Mutational analysis of a minibinder against a pentapeptide repeat-containing protein

The target is a pentapeptide repeat-containing protein from unclassified Okeania.

Target sequence: MADKSIKSGTSKASNFVTGSVGGNVTASINKLPDSSEPNKPGIKEALTQLQKAIEADSNLTQKYKEKALKQLQSLAEAGKNPQGNQEIAEKAIIFLKGLFTGIPKTAKLIEQWEKLLPAIASFFGFEN

Starting binder sequence: SPKREELIRRFNRLIRKINNAGRMSKEEVLELKDEIYDFGIEAADDGYAEDFIDRIQRAWARQ

Co-folded model of the target and the binder:
């Protein structure tokens, strides 16, 4: 019986990262390709940073935090075929942009969103 | 257009509510947040509401 694979991974992550919606998002992101360029954040890192920013945000109500995470999961799943899933990715981005209207411009989540969105859009082939 | 006129009316109502948020209970503020989130989602899907979104974010930041 050599089933030790589980032991290595799961660090003592905070309860935020082990939520059922968050766990599904993490799983979807982890299936995406790593960056082929070592100095540039790839789509996996960009979506991971966005997930962390959503989970840490204090402005969103729990209902809308879960909705944001579900859209992020949809975006991550679209990333498996970025050229074929542009419409799905665009809808998720539009939803997140609209949702973030309710968050003050000074919030960390808005700072991260503005920083990460160009890389996400470029991955899917959108013009900046 | 009818959709744009509706968005303008909702925008004006939301701005008034945000400006009065200091008089609201915690429950009323949570309901206001949900209204803002719903407005933002619908307006962004329309494609012409960037000014409304920016104004809401600025008003909210002042509270």
């Amino acid at each position: 019986m050599a089933d030790k694979s589980i032991k290595s991974g799961t660090s003592k992550a905070s309860n935020f990262v082990t939520g059922s919606v968050g766990g599904n998002v993490t799983a979807s992101i982890n299936k995406l390709p790593d960056s082929s360029e070592p100095n540039k954040p790839g789509i996996k890192e960009a979506l991971t940073q966005l997930q962390k920013a959503i989970e840490a945000d204090s402005n969103l109500t729990q209902k809308y935090k879960e909705k944001a995470l579900k859209q992020l999961q949809s975006l991550a799943e679209a990333g498996k075929n970025p050229q074929g899933n542009q419409e799905i990715a665009e809808k998720a981005i539009i939803f997140l942009k609209g949702l973030f209207t309710g968050i003050p411009k000074t919030a960390k989540l808005i700072e991260q969103w503005e920083k990460l969105l160009p890389a996400i859009a470029s991955f899917f082939g959108f013009e900046n | 257009s009818p959709k744009r006129e509706e968005l303008i009316r909702r925008f004006n109502r939301l701005i008034r509510k945000i400006n009065n948020a200091g008089r609201m209970s915690k429950e009323e503020v949570l309901e206001l947040k949900d209204e803002i989130y719903d407005f933002g989602i619908e307006a962004a899907d329309d494609g012409y509401a960037e000014d409304f979104i920016d104004r809401i974010q600025r008003a909210w930041a002042r509270q």

Every structure and binding outcome described here is a computational prediction, not a measurement.

Trial 1. Q57E alters helix 3 of the binder, where Q57 hydrogen-bonds to the backbone of target F100 and I103 and lies against T101 and K105. Swapping in glutamate gives a much weaker predicted binder, with no reliable binding mode. Glutamate has nearly the same shape but cannot donate hydrogen bonds, which probably matters beside backbone carbonyls. The starting design remains the parent sequence, meaning the best design so far and the basis of the next trial.

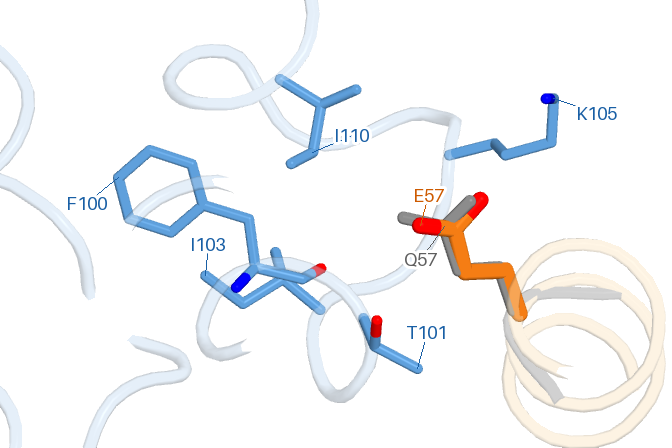
Q57E overlaid on the parent pose, with the old side chain in gray, the new one in orange and target residues, including F100, T101, I103 and K105, in blue. Dashes in these pictures mark polar contacts in a single prediction; only those that persist from model to model count as bonds in the text.

Trial 2. L30V shortens a helix 2 residue that grazes target T61, and I56M replaces a helix 3 residue resting on target T101. If the binder acquires both, the complex is expected to be far less stable. The variant cannot be placed with confidence, and the modest original contacts do not explain so large a loss.

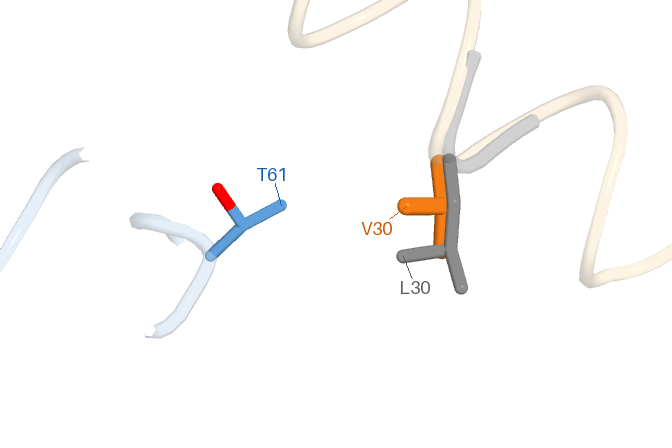
L30V overlaid on the parent pose beside target T61.

Trial 3. D38W replaces the helix 2 aspartate that hydrogen-bonds to target Y64. The resulting binder is modelled as much looser than the parent sequence and has no dependable orientation. Tryptophan removes a compact hydrogen-bond acceptor and adds a large ring, either of which could disturb the contact with the tyrosine.

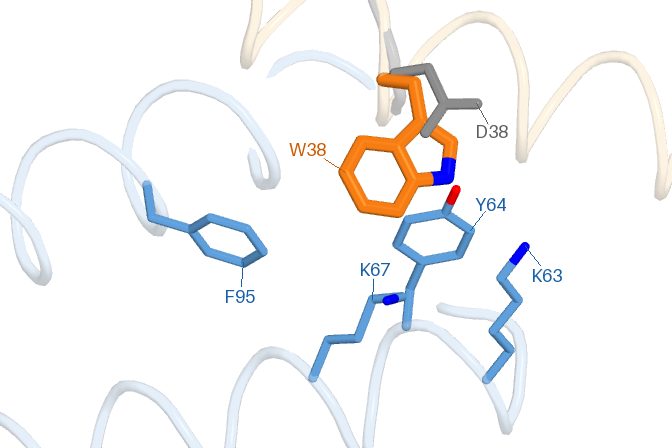
D38W overlaid on the parent pose near target K63, Y64, K67 and F95.

Trial 4. A44V enlarges a helix 2 residue touching target I94, while Q57F removes the amide that bonds to the backbone of target F100 and I103. Once both are in the sequence, predicted affinity is far lower, and no convincing complex forms. Phenylalanine cannot replace those hydrogen bonds, although crowding by the branched valine may also contribute.

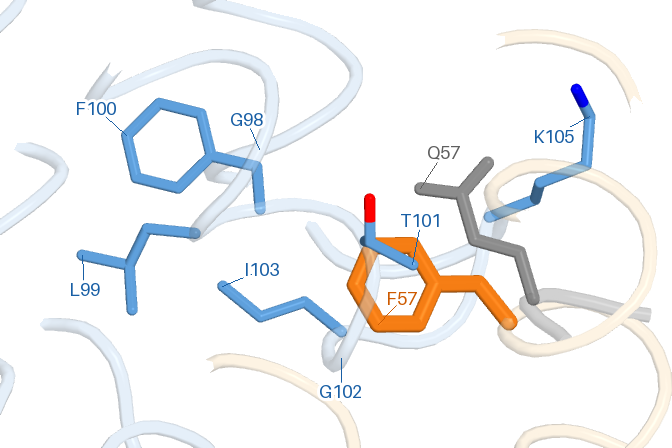
Q57F overlaid on the parent pose beside target G98 through I103 and K105.

Trial 5. D34M changes a helix 2 aspartate that sits against target Y64. In the predictions, this mutation appears to compromise binding severely, leaving the binder's position uncertain. A longer, nonpolar side chain might seem suited to a tyrosine ring, but the result suggests that the short reach or negative charge of aspartate matters more.

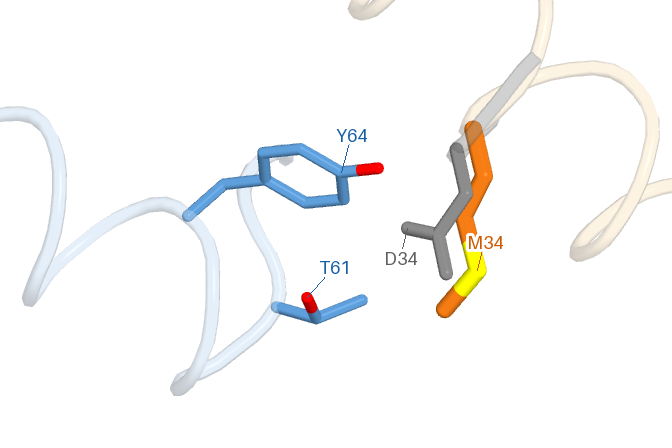
D34M with target T61 and Y64.

Trial 6. I56N and R58D both lie in helix 3, where I56 contacts target T101 and R58 only brushes target K105. When the pair is introduced, predicted binding improves. N56 keeps the contact with T101 and adds a hydrogen bond to its backbone, while D58 stays at the fringe of K105. The new bond may help, as may replacing a positive charge with a negative one near a lysine, but the effects are not separated. Both mutations enter the parent sequence.

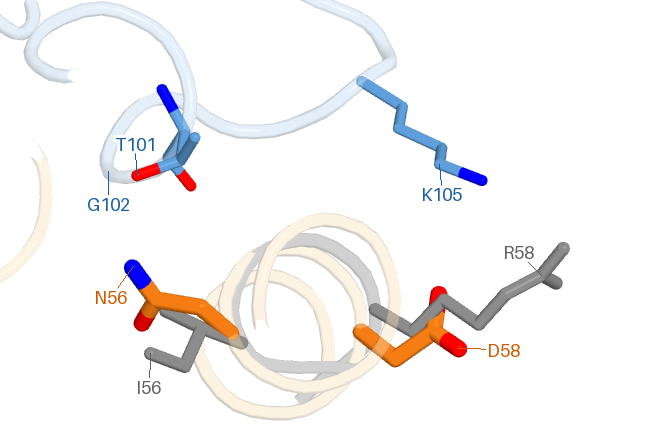
I56N and R58D with target T101, G102 and K105.

Trial 7. D34Y replaces an aspartate that now hydrogen-bonds to target T61 as well as touching Y64, and I53K changes a helix 3 residue lying on target T101. With these swapped in, the binder is predicted to end up much weaker, and its placement is unresolved. Loss of D34 is a plausible cause given trial 5, though this pair alone cannot reveal the effect of I53K.

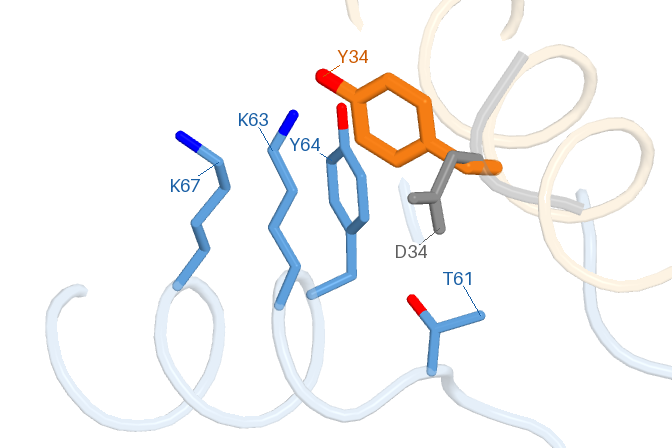
D34Y overlaid on the parent pose near target T61, K63, Y64 and K67.

Trial 8. D38K reverses the charge of a residue bonded to target Y64, and G40Y adds a ring where helix 2 skims target G98, L99 and T101. Assuming the binder takes both, the modelled complex is far less stable, with no well-defined arrangement. Lysine cannot accept a hydrogen bond and may be repelled by nearby target lysines, while tyrosine may not fit where glycine does.

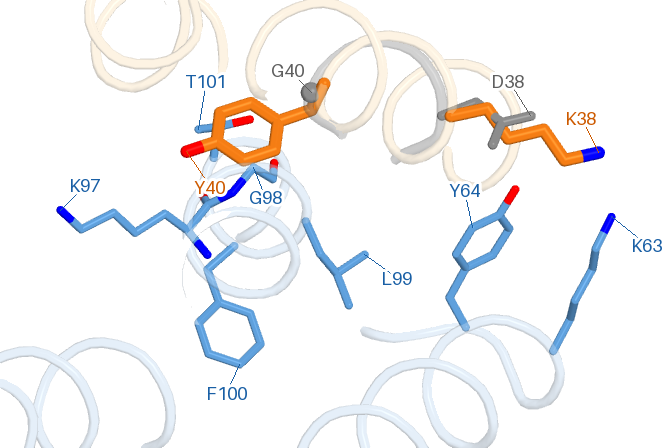
G40Y and D38K overlaid on the parent pose near target K63, Y64 and K97 through T101.

Trial 9. Y37L alters the helix 2 tyrosine that hydrogen-bonds to the backbone of target N59 and nestles among L60, T61, Y64, L99 and G102. The resulting design is predicted to bind much more loosely than the parent sequence, and its contacts cannot be assigned reliably. Leucine has no hydroxyl for the bond and is probably too short to bridge these two stretches of the target.

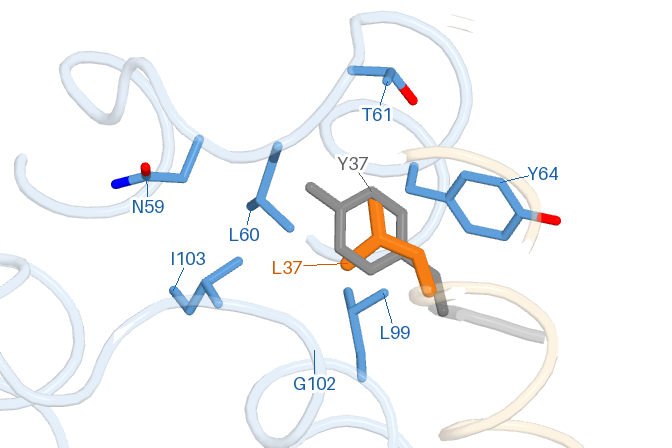
Y37L with target N59, L60, T61, Y64, L99, G102 and I103.

Trial 10. D46S changes a helix 2 residue that has no persistent contact with the target. With serine in place, computed affinity is about the same. S46 makes no lasting contact either, which probably explains why removing this charge matters little. The parent sequence keeps D46.

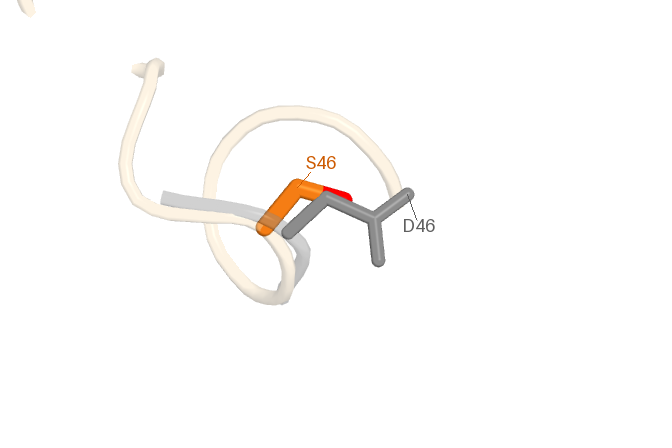
D46S, with no target residue close enough to be drawn.

Trial 11. D34F puts an aromatic ring in place of the carboxylate that bonds to target T61 and adjoins Y64. According to the modelling, it greatly impairs binding, and no trustworthy complex emerges. Phenylalanine cannot keep the bond to T61, and this single mutation, like D34M, suggests that nonpolar bulk is a poor substitute for aspartate here.

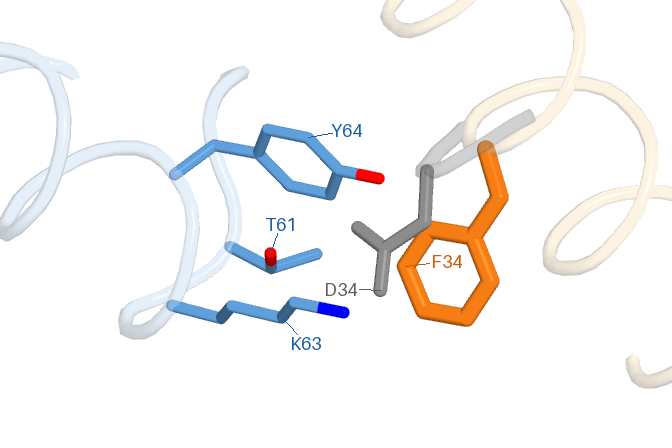
D34F with target T61, K63 and Y64.

Trial 12. I53K is paired with N56I, which restores the starting isoleucine. Both outgoing residues touch target T101, and N56 also bonds to its backbone. When these mutations are introduced, predicted binding improves greatly. K53 still lies against T101, whereas I56 only grazes target T101 and G102, so the contacts do not account for the gain. Lysine may be useful because it can pack with its hydrocarbon stem while exposing its charge, but neither mutation is isolated. The N56 bond appears dispensable, and D34Y becomes the likelier cause of the loss in trial 7. The new parent sequence carries K53, I56 and D58.

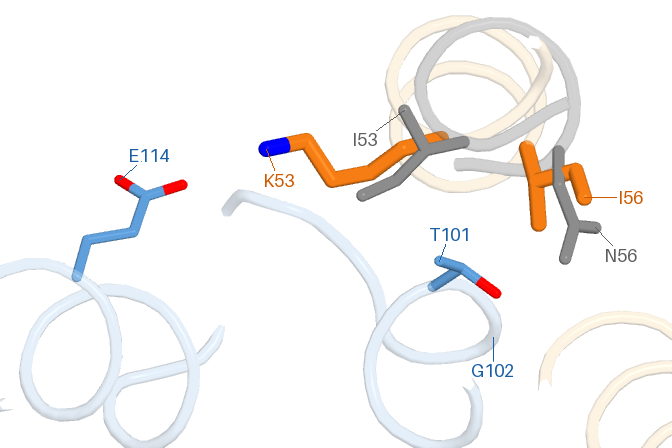
N56I and I53K with target T101, G102 and E114.

Trial 13. D34L removes the aspartate that bonds to target T61 and contacts both T61 and Y64, while I56Q changes a residue in slight contact with target T101 and G102. Swapping in the pair yields a far weaker predicted binder with no settled position. Leucine is close to aspartate in shape but nonpolar, so the loss fits a need for polarity at position 34, although Q56 may share responsibility.

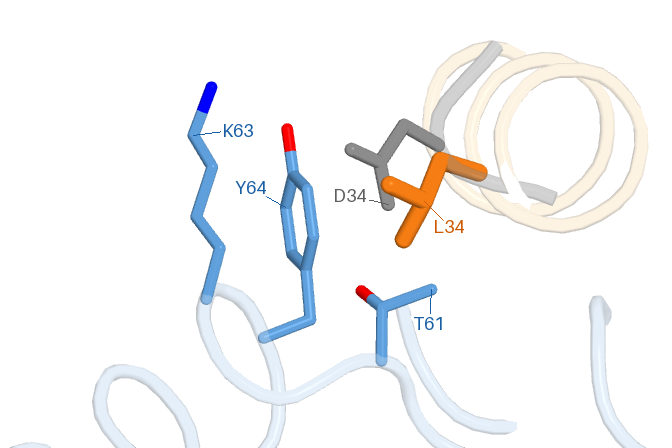
D34L overlaid on the parent pose near target T61, K63 and Y64.

Trial 14. D34L is now combined with G40Y, altering both the partner of target T61 and Y64 and the glycine that lightly touches target G98 and T101. If the binder acquires these, the complex is expected to be much less stable. No credible binding mode results. Each mutation has already appeared in an unfavorable pair, and both the missing carboxylate and crowding at position 40 remain possible causes.

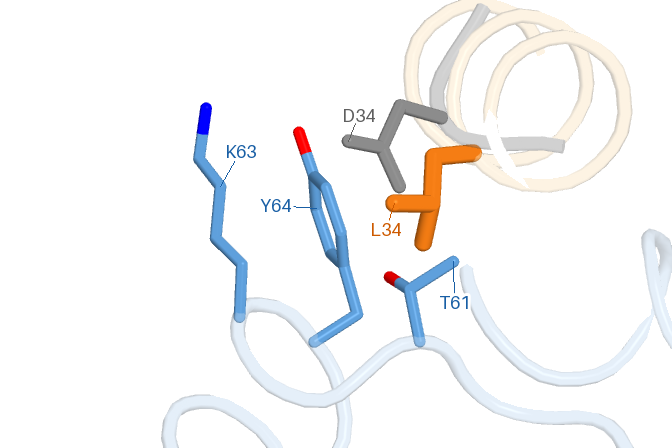
D34L superimposed on the parent pose, with target T61, K63 and Y64.

Trial 15. K33H replaces a helix 2 lysine that bonds to the backbone of target N59 and leans on T61, and A44Y enlarges an alanine now just reaching target I94 and G98. The resulting binder is computed to be far looser than the parent sequence. H33 merely brushes target G102, while Y44 lies against target K97 and G98. Binder D38 gains packing with target Y64, and binder Q57 bonds to the target T101 backbone, but D34 and Y37 both lose their hold on T61. The binder seems to shift away from the target loop bearing N59 and T61, at a cost the new contacts do not repay.

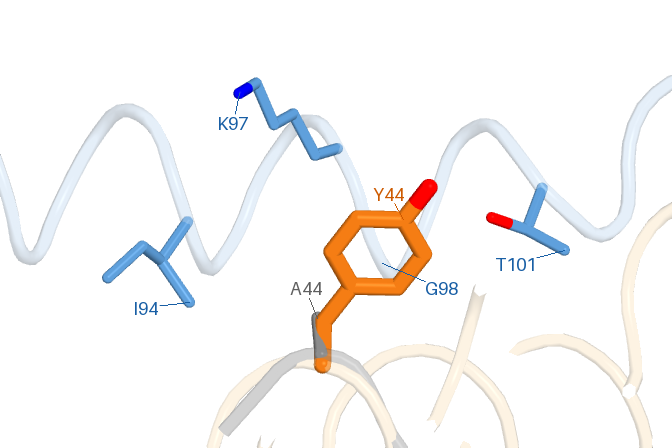
A44Y with target I94, K97, G98 and T101.

Trial 16. I36S places a small polar residue in helix 2, where isoleucine makes only glancing contact with target G102. Once serine is in the sequence, predicted affinity is higher. S36 touches G102 just as lightly, but binder Q57 gains a backbone-to-backbone hydrogen bond with target K105, and binder A61 meets target P104. The benefit may be indirect, with the smaller side chain letting helix 3 settle against this loop. I36S joins the parent sequence.

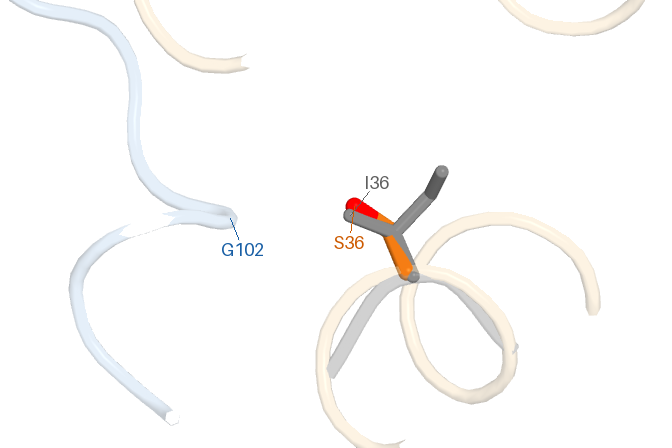
I36S with target G102.

Trial 17. G40N adds a side chain where the binder skims target G98 and T101, and K53H replaces the lysine resting on T101. When both are introduced, predicted binding is sharply weakened, and the docking becomes uncertain. As with G40Y, there may be too little room at position 40, but that position is not changed alone, and the shorter, stiffer histidine could also be responsible.

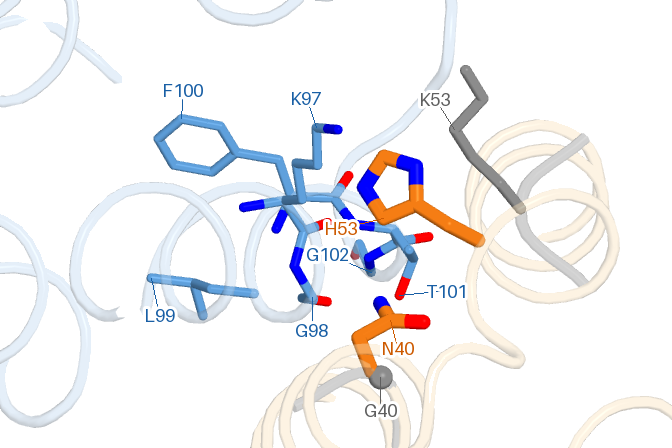
K53H and G40N overlaid on the parent pose beside target K97 through G102.

Trial 18. Q57Y replaces the glutamine that bonds to the backbone of target F100, contacts T101 and K105, and forms a main-chain bond with K105. Swapping in tyrosine leaves a much weaker binder in the prediction. Y57 rests against target P104 and K105 but makes neither hydrogen bond. On helix 2, K33 loses its bond to target N59, and D34 and Y37 no longer pack against target T61. Together with trials 1 and 4, this suggests that the glutamine amide helps position the whole binder.

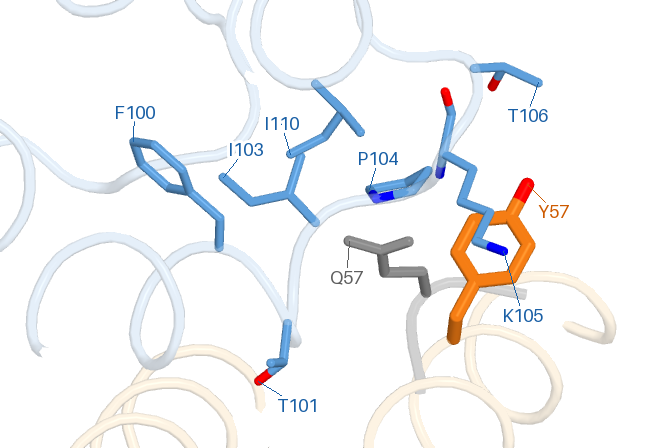
Q57Y with target residues including F100, T101, I103, P104 and K105.

Trial 19. Y37W replaces the tyrosine that bonds to the backbone of target N59 and T61 and contacts L60, T61, Y64, L99, G102 and I103. It comes with A44N, at the alanine beside target I94. Assuming both mutations, the complex is predicted to be far less stable. W37 retains most of the packing but bonds to the G102 backbone instead. N44 bonds to the I94 backbone and touches target K97 and G98, and binder I56 gains packing with target T101. However, binder K33 loses its contacts with N59 and T61, and binder D34 its bond to T61. As in trial 15, a weakened grip on this loop probably outweighs the gains, though neither mutation can be singled out.

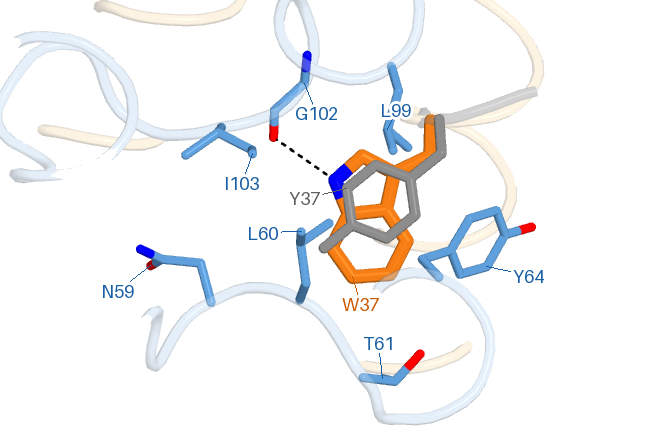
Y37W with target N59, L60, T61, Y64, L99, G102 and I103.

The best design overall is the parent sequence from trial 16. It differs from the starting design by I36S, I53K and R58D, has a confidently modelled interface and is predicted to bind far better.

Final binder sequence: SPKREELIRRFNRLIRKINNAGRMSKEEVLELKDESYDFGIEAADDGYAEDFKDRIQDAWARQ

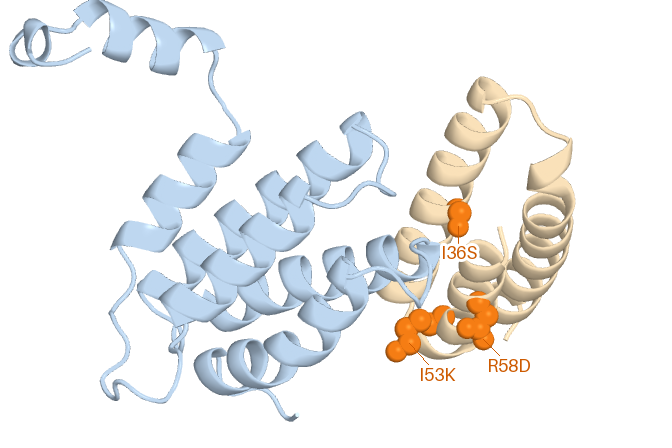
The final complex, with the target in pale blue, the binder in pale orange and the side chains that differ from the start as orange spheres.

The predictions favor a binder that holds two regions of the target through well-placed hydrogen bonds. On helix 2, tyrosine at position 37 bonds to the backbone of target N59 and T61 while its ring spans Y64, L99 and their neighbors. It is supported by lysine at 33, which bonds to N59, and by short acidic residues at 34 and 38, which bond to T61 and Y64 respectively. On helix 3, glutamine at 57 offers a hydrogen-bond donor to the target backbone at F100. Nonpolar packing completes the interface, with binder I41 against target Y64, F95 and L99, binder A44 against target I94, and binder W60 and A61 against target P104, although positions 41, 60 and 61 are untested.

Around this core, the predictions favor serine over isoleucine at 36 and retain glycine at 40 and alanine at 44. Lysine at 53 and aspartate at 58 accompany predicted gains, but the evidence for positions 40, 44, 53 and 58 comes only from paired mutations. The predictions disfavor nonpolar or aromatic residues at 34, the tested replacements of Y37 and D38, and acidic or aromatic residues at 57. They also argue against adding bulk that gains contacts elsewhere at the expense of those with target N59 and T61.